The target is a sulfurtransferase (predicted redox protein, regulator of disulfide-bond formation).

Target sequence: MDFQKEVDARGLNCPLPILRTKKALADMASGEVLKVLATDPGATRDFQAFAKQTGNELLSHAEVDKVFVFYMKRR

Starting nanobody sequence: QLQLVESGGGLVQAGGSLRLSCTASGSVSLMGWFRQGPGKEREFVAVIDLSDGDTYYVDSVKGRFTISRDNAKNTLYLQMNSLKSEDTAVYYCAADRPGYYRFDYWGKGTRVTVSS

All structures and changes in binding described here are computed predictions, and none has been measured.

## Phenylalanine at 52

What does D to F at position 52 of the binder do? Predicted binding stays about the same, so the starting sequence remains the working design. D52 forms a salt bridge with target K22, whereas F52 rests against target K23 and A26. Binder D49 also loses its bridge to K22, so the new packing may roughly offset the lost charge pairs.

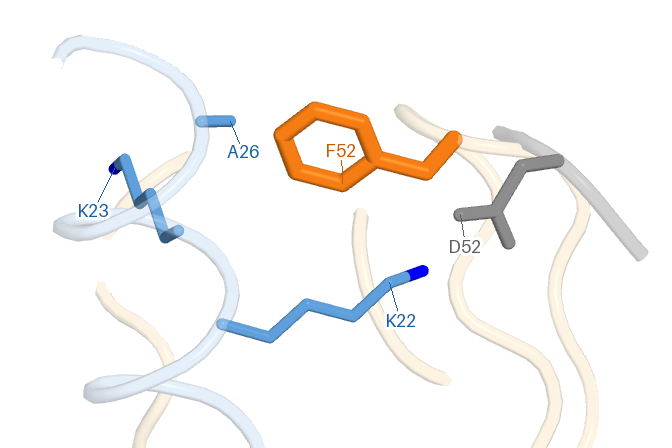
D to F at position 52, with the old side chain gray, the new one orange, and target K22, K23 and A26 blue. In every panel, a dashed line is a polar contact in that particular model; the description keeps to bonds found in a majority of the models.

## Tyrosine at 49

How does D to Y at position 49 fare? The mutant is expected to be a weaker binder and is set aside. D49 pairs with target K22, a salt bridge that neutral tyrosine cannot make. The mutant has no reliable modelled placement, so its contacts are unknown.

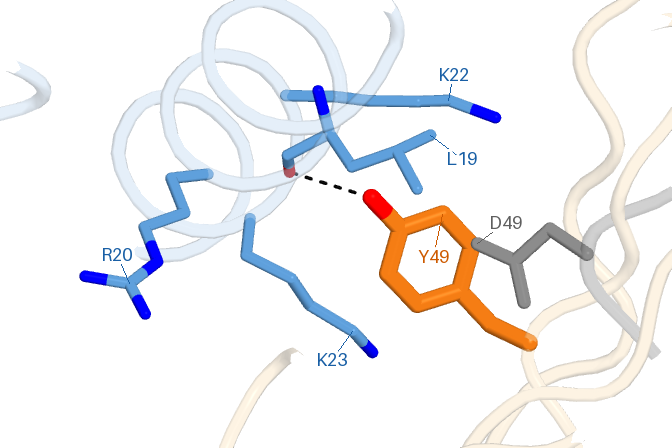
D to Y at position 49, with target L19, R20, K22 and K23.

## Asparagine at 102

What follows from R to N at position 102? The calculation favors it, and it joins the working design. Both side chains only graze target L16 and R20, but binder T55 gains a backbone hydrogen bond to target Q53, and binder Y56 now packs against that same residue. The benefit may therefore be indirect.

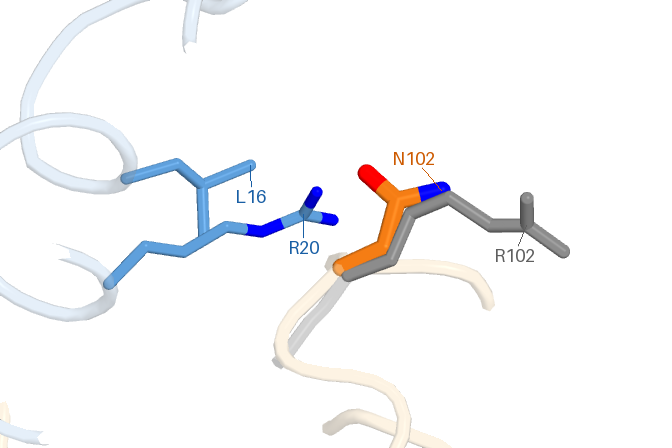
R to N at position 102, with target L16 and R20.

## Glutamate at 49

Does D to E at position 49 matter? It is disfavored by the calculation, and D49 stays. Either acid forms a salt bridge with target K22, but the mutant loses the contacts of binder T55 and Y56 with target Q53. The longer side chain may keep its charge pair at the cost of displacing nearby residues.

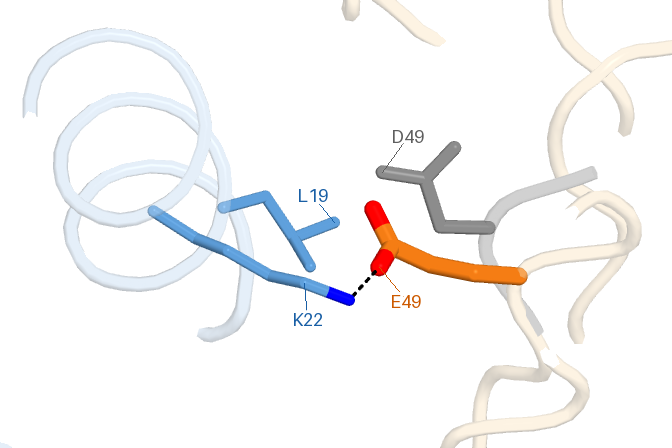
D to E at position 49, with target L19 and K22.

## Valine at 102

What about N to V at position 102? A weaker binder is expected, so N102 is retained. Asparagine lightly touches target L16 and R20, and valine only R20. Elsewhere, binder F34 leaves target P15, and binder T55 and Y56 leave target Q53, again suggesting that this position influences how the whole binder sits.

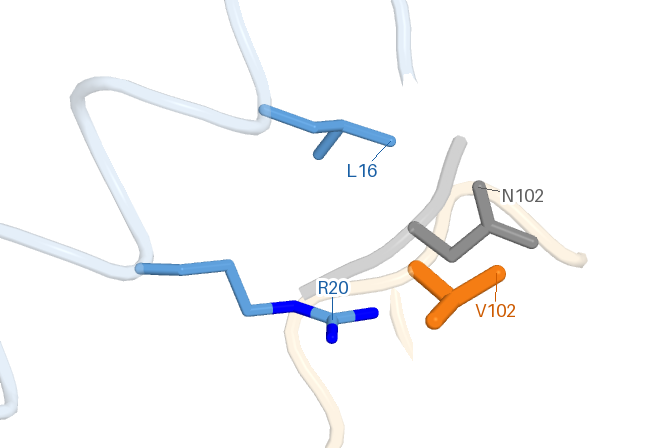
N to V at position 102, with target L16 and R20.

## Arginine at 101

What happens with Y to R at position 101? This mutant is expected to be a stronger binder and becomes the working design. Y101 lies against target L19 and K23 and makes a backbone hydrogen bond to target R20, while R101 merely brushes target L12 and L16.

The binder also shifts on the target. Its D49 and D52 switch their salt bridges from target K22 to K23, its D59 gains a hydrogen bond to target Q53, and its F34 loses contact with target P15. The gain probably comes from this rearrangement more than from arginine's own contacts.

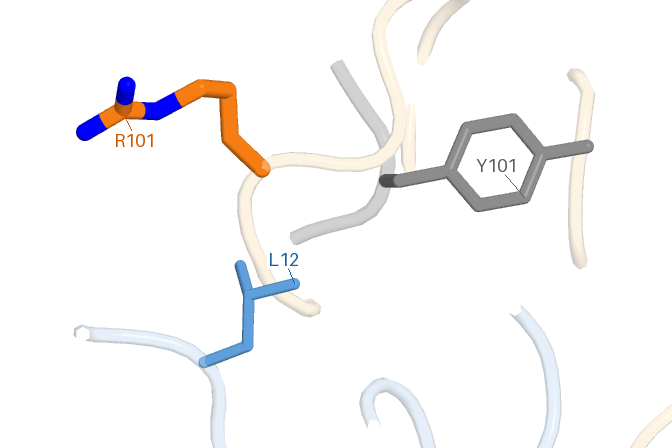
Y to R at position 101, with target L12 and the old binder laid onto the new pose.

## Arginine at 102

In the shifted pose, what does N to R at position 102 do? Restoring arginine is disfavored by the calculation, and N102 stays. Asparagine now hydrogen-bonds to the backbone of target G11 and N13 and packs against target L12 and L16. Arginine only skims L16, and although binder F103 gains packing there, a short amide seems to suit this target loop better.

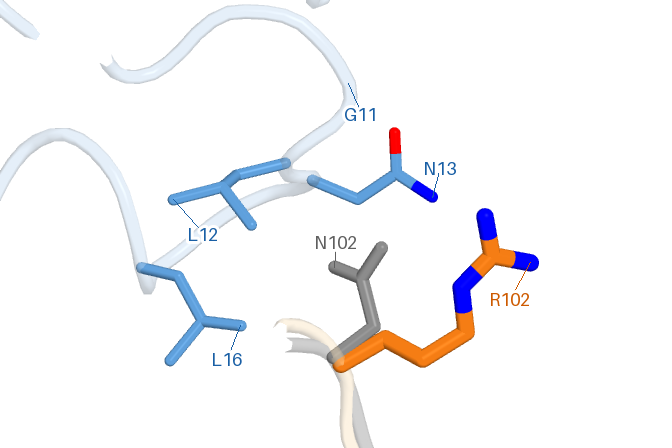
N to R at position 102, with target G11, L12, N13 and L16.

## Glutamine at 54

How does D to Q at position 54 compare? It is expected to give a weaker binder and is dropped. Glutamine still lies against target K22 but cannot replace aspartate's salt bridge to it, which suggests that the charge matters.

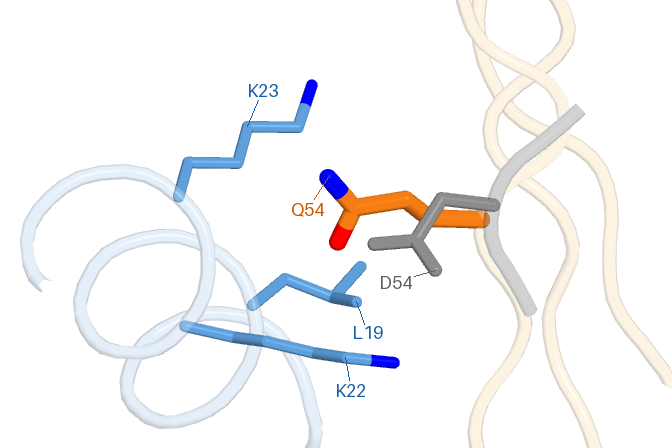
D to Q at position 54, with target L19, K22 and K23.

## Tyrosine at 55

What is the effect of T to Y at position 55? The calculation is essentially indifferent, and T55 remains. Either residue makes only glancing contact with target K22, so the larger ring appears to add little to the interface.

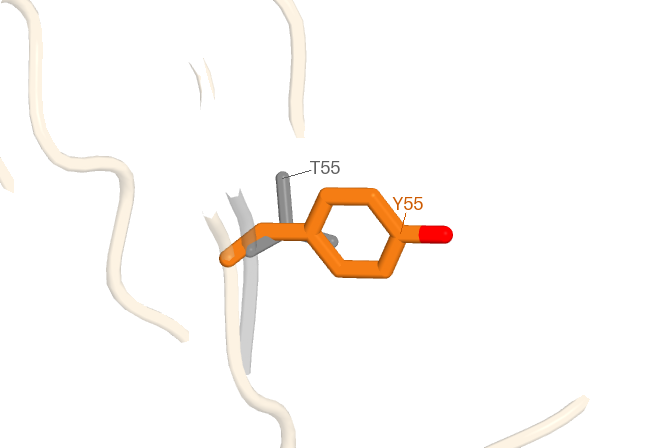
T to Y at position 55, with no target residue close enough to be drawn.

## Valine at 56

What comes of Y to V at position 56? The substitution is disfavored by the calculation and is not kept. Y56 packs against target I18, F50 and Q53, whereas valine contacts target I18 and L19. Binder T55 gains a backbone hydrogen bond to target K22, but binder F103 comes away from target P15. Valine probably lacks the reach to span the patch that the ring covers.

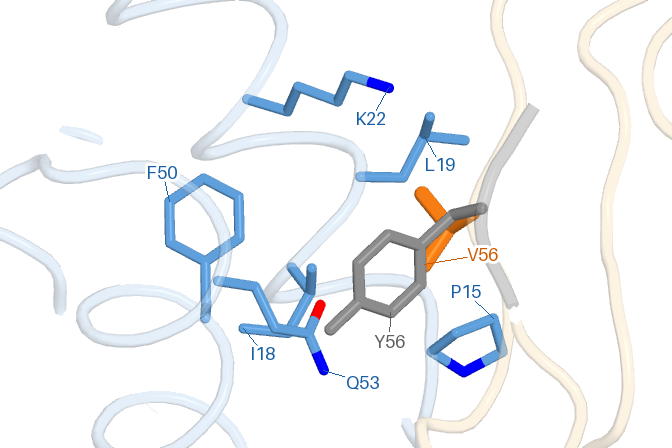
Y to V at position 56, with target P15, I18, L19, K22, F50 and Q53.

## Aspartate at 103

How does the binder respond to F to D at position 103? It is expected to be a far weaker binder, and the mutant is discarded. F103 sits against target P15, while the mutant cannot be placed with confidence. Putting a charge against nonpolar proline would plausibly cost hydration with nothing in return.

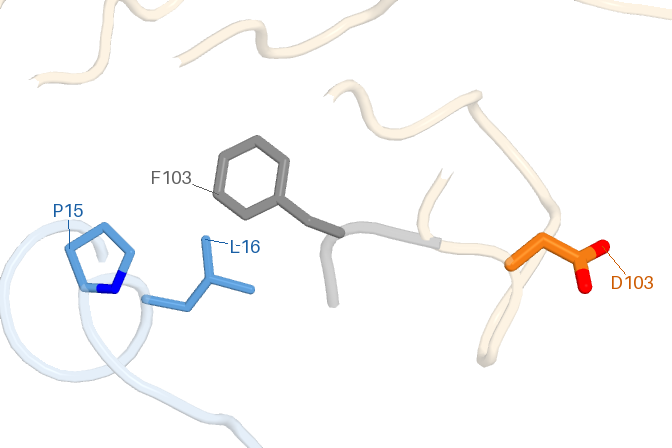
F to D at position 103, laid onto the earlier design's pose, with target P15 and L16.

## Tyrosine at 102

Where does N to Y at position 102 lead? The calculation disfavors it, leaving N102 in place. Tyrosine gives up the hydrogen bonds to the backbone of target G11 and N13 and the packing against target L12, and hardly reaches target L16. Binder F34 regains contact with target P15, apparently too little to compensate.

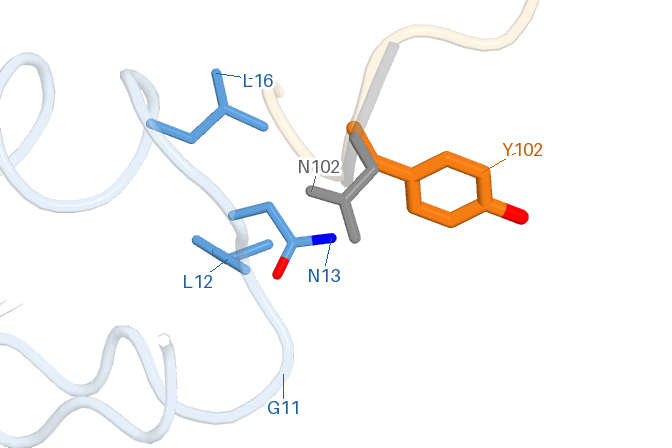
N to Y at position 102, with target G11, L12, N13 and L16.

## Aspartate at 30

What does L to D at position 30 bring? It is strongly disfavored by the calculation, so L30 is kept. That leucine makes a hydrophobic contact with L19 on a target helix. No dependable pose emerges for the mutant, but a carboxylate is likely a poor partner for this surface.

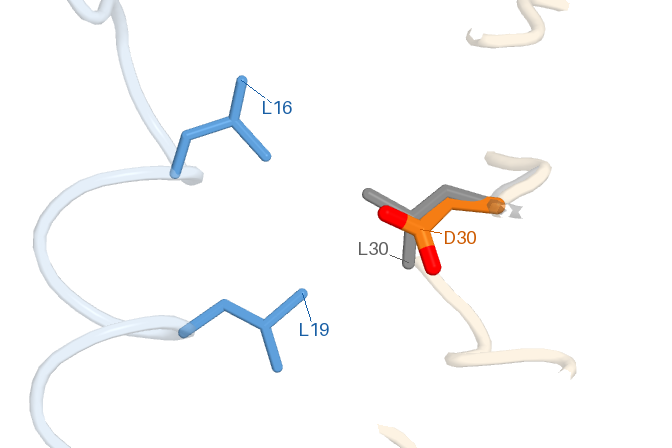
L to D at position 30, laid onto the earlier design's pose, with target L16 and L19.

## Aspartate at 51

And S to D at position 51? A much weaker binder is expected, and S51 stays. Serine has no consistent target contact and the mutant's placement is uncertain, so contacts do not explain the result. One possibility is that another acid among binder D49, D52 and D54 distorts their loop.

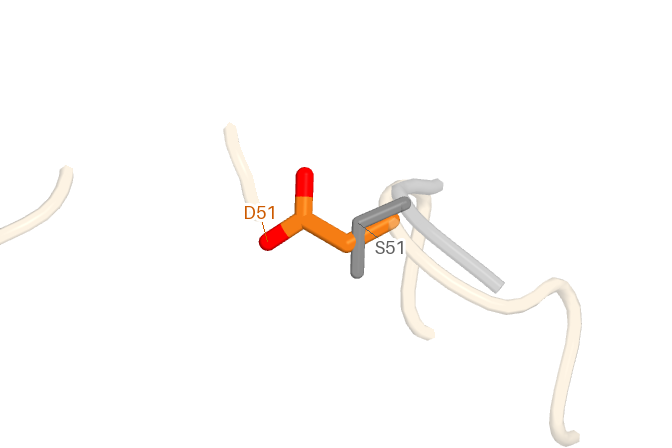
S to D at position 51, laid onto the earlier design's pose, with no target residue close enough to be drawn.

## Leucine at 103

How does F to L at position 103 turn out? It is favored by the calculation and enters the working design. Phenylalanine contacts target P15, whereas leucine settles against target L16, which binder L30 now reaches too. The smaller side chain may let these leucines form a snugger hydrophobic cluster.

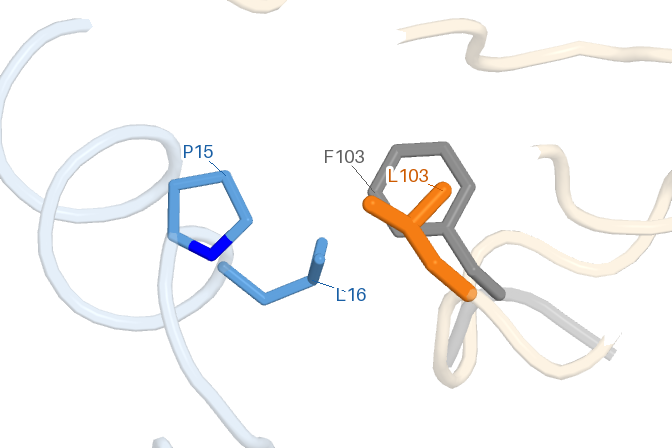
F to L at position 103, with target P15 and L16.

## Lysine at 101

Does R to K at position 101 make a difference? Predicted binding is about level, and the working design keeps R101. Both residues are long and positively charged, and both scarcely touch target L12 and L16, consistent with a position at the edge of the interface.

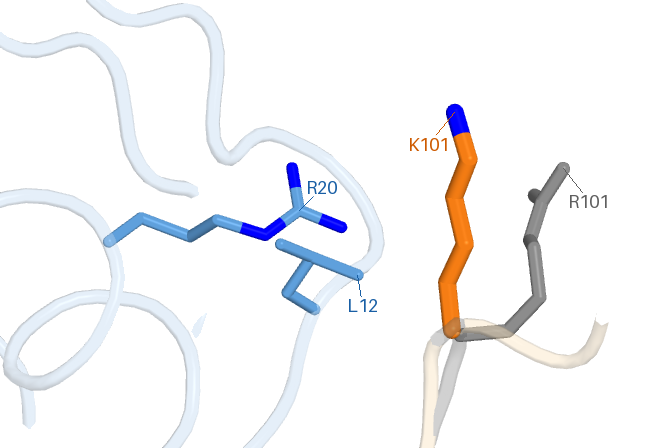
R to K at position 101, with target L12 and R20.

## Serine at 54

What results from D to S at position 54? The mutant is expected to be a weaker binder and is not carried forward. D54 now bridges both target K22 and K23, while serine only grazes target L19 and K23. Binder Y56 and Y57 also lose their contacts with target Q53. A new backbone hydrogen bond from binder T55 to target K22 and packing of binder N102 on target L16 apparently do not cover the loss.

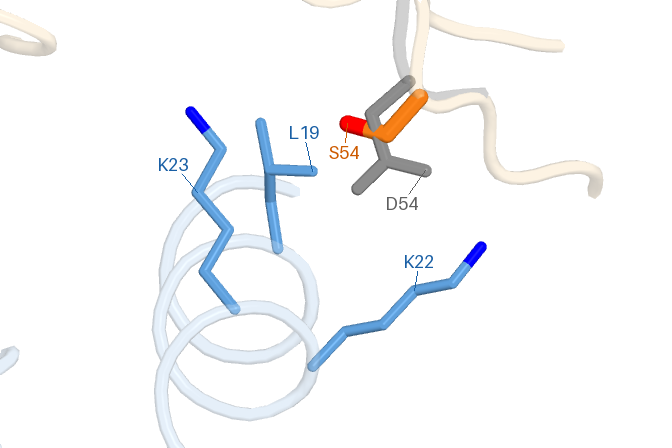
D to S at position 54, with target L19, K22 and K23.

## The design and its target

The best design overall carries Y to R at position 101, R to N at position 102 and F to L at position 103. It is expected to be a far stronger binder than the start, and its interface is modelled with moderate confidence.

Its sequence: QLQLVESGGGLVQAGGSLRLSCTASGSVSLMGWFRQGPGKEREFVAVIDLSDGDTYYVDSVKGRFTISRDNAKNTLYLQMNSLKSEDTAVYYCAADRPGYRNLDYWGKGTRVTVSS

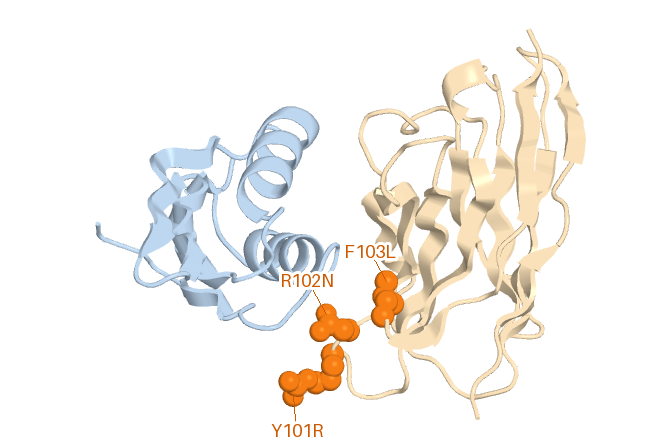
The whole final complex, with the target pale blue, the binder pale orange and the side chains that differ from the start as orange spheres.

The predictions favor a binder that covers the target's nonpolar patch around P15, L16, I18 and L19. Leucines at binder positions 30 and 103 meet target L16, and tyrosine at 56 spans target I18, F50 and Q53. Binder F44 and V47 cover target P15, though no mutant tests them.

Around that patch, the predictions favor aspartates at binder positions 49 and 54, facing the target lysines K22 and K23. The acid at 52 appears more dispensable, at least in the starting pose. Asparagine is preferred at 102, where it can hydrogen-bond to the target loop's backbone, and either arginine or lysine serves at 101.

The calculation disfavors removing the charge at binder position 54, enlarging the side chain at 49, trimming 56 to valine, or placing arginine, valine or tyrosine at 102. Above all, it argues against aspartate at the hydrophobic positions 30 and 103, or at 51 among the existing acids.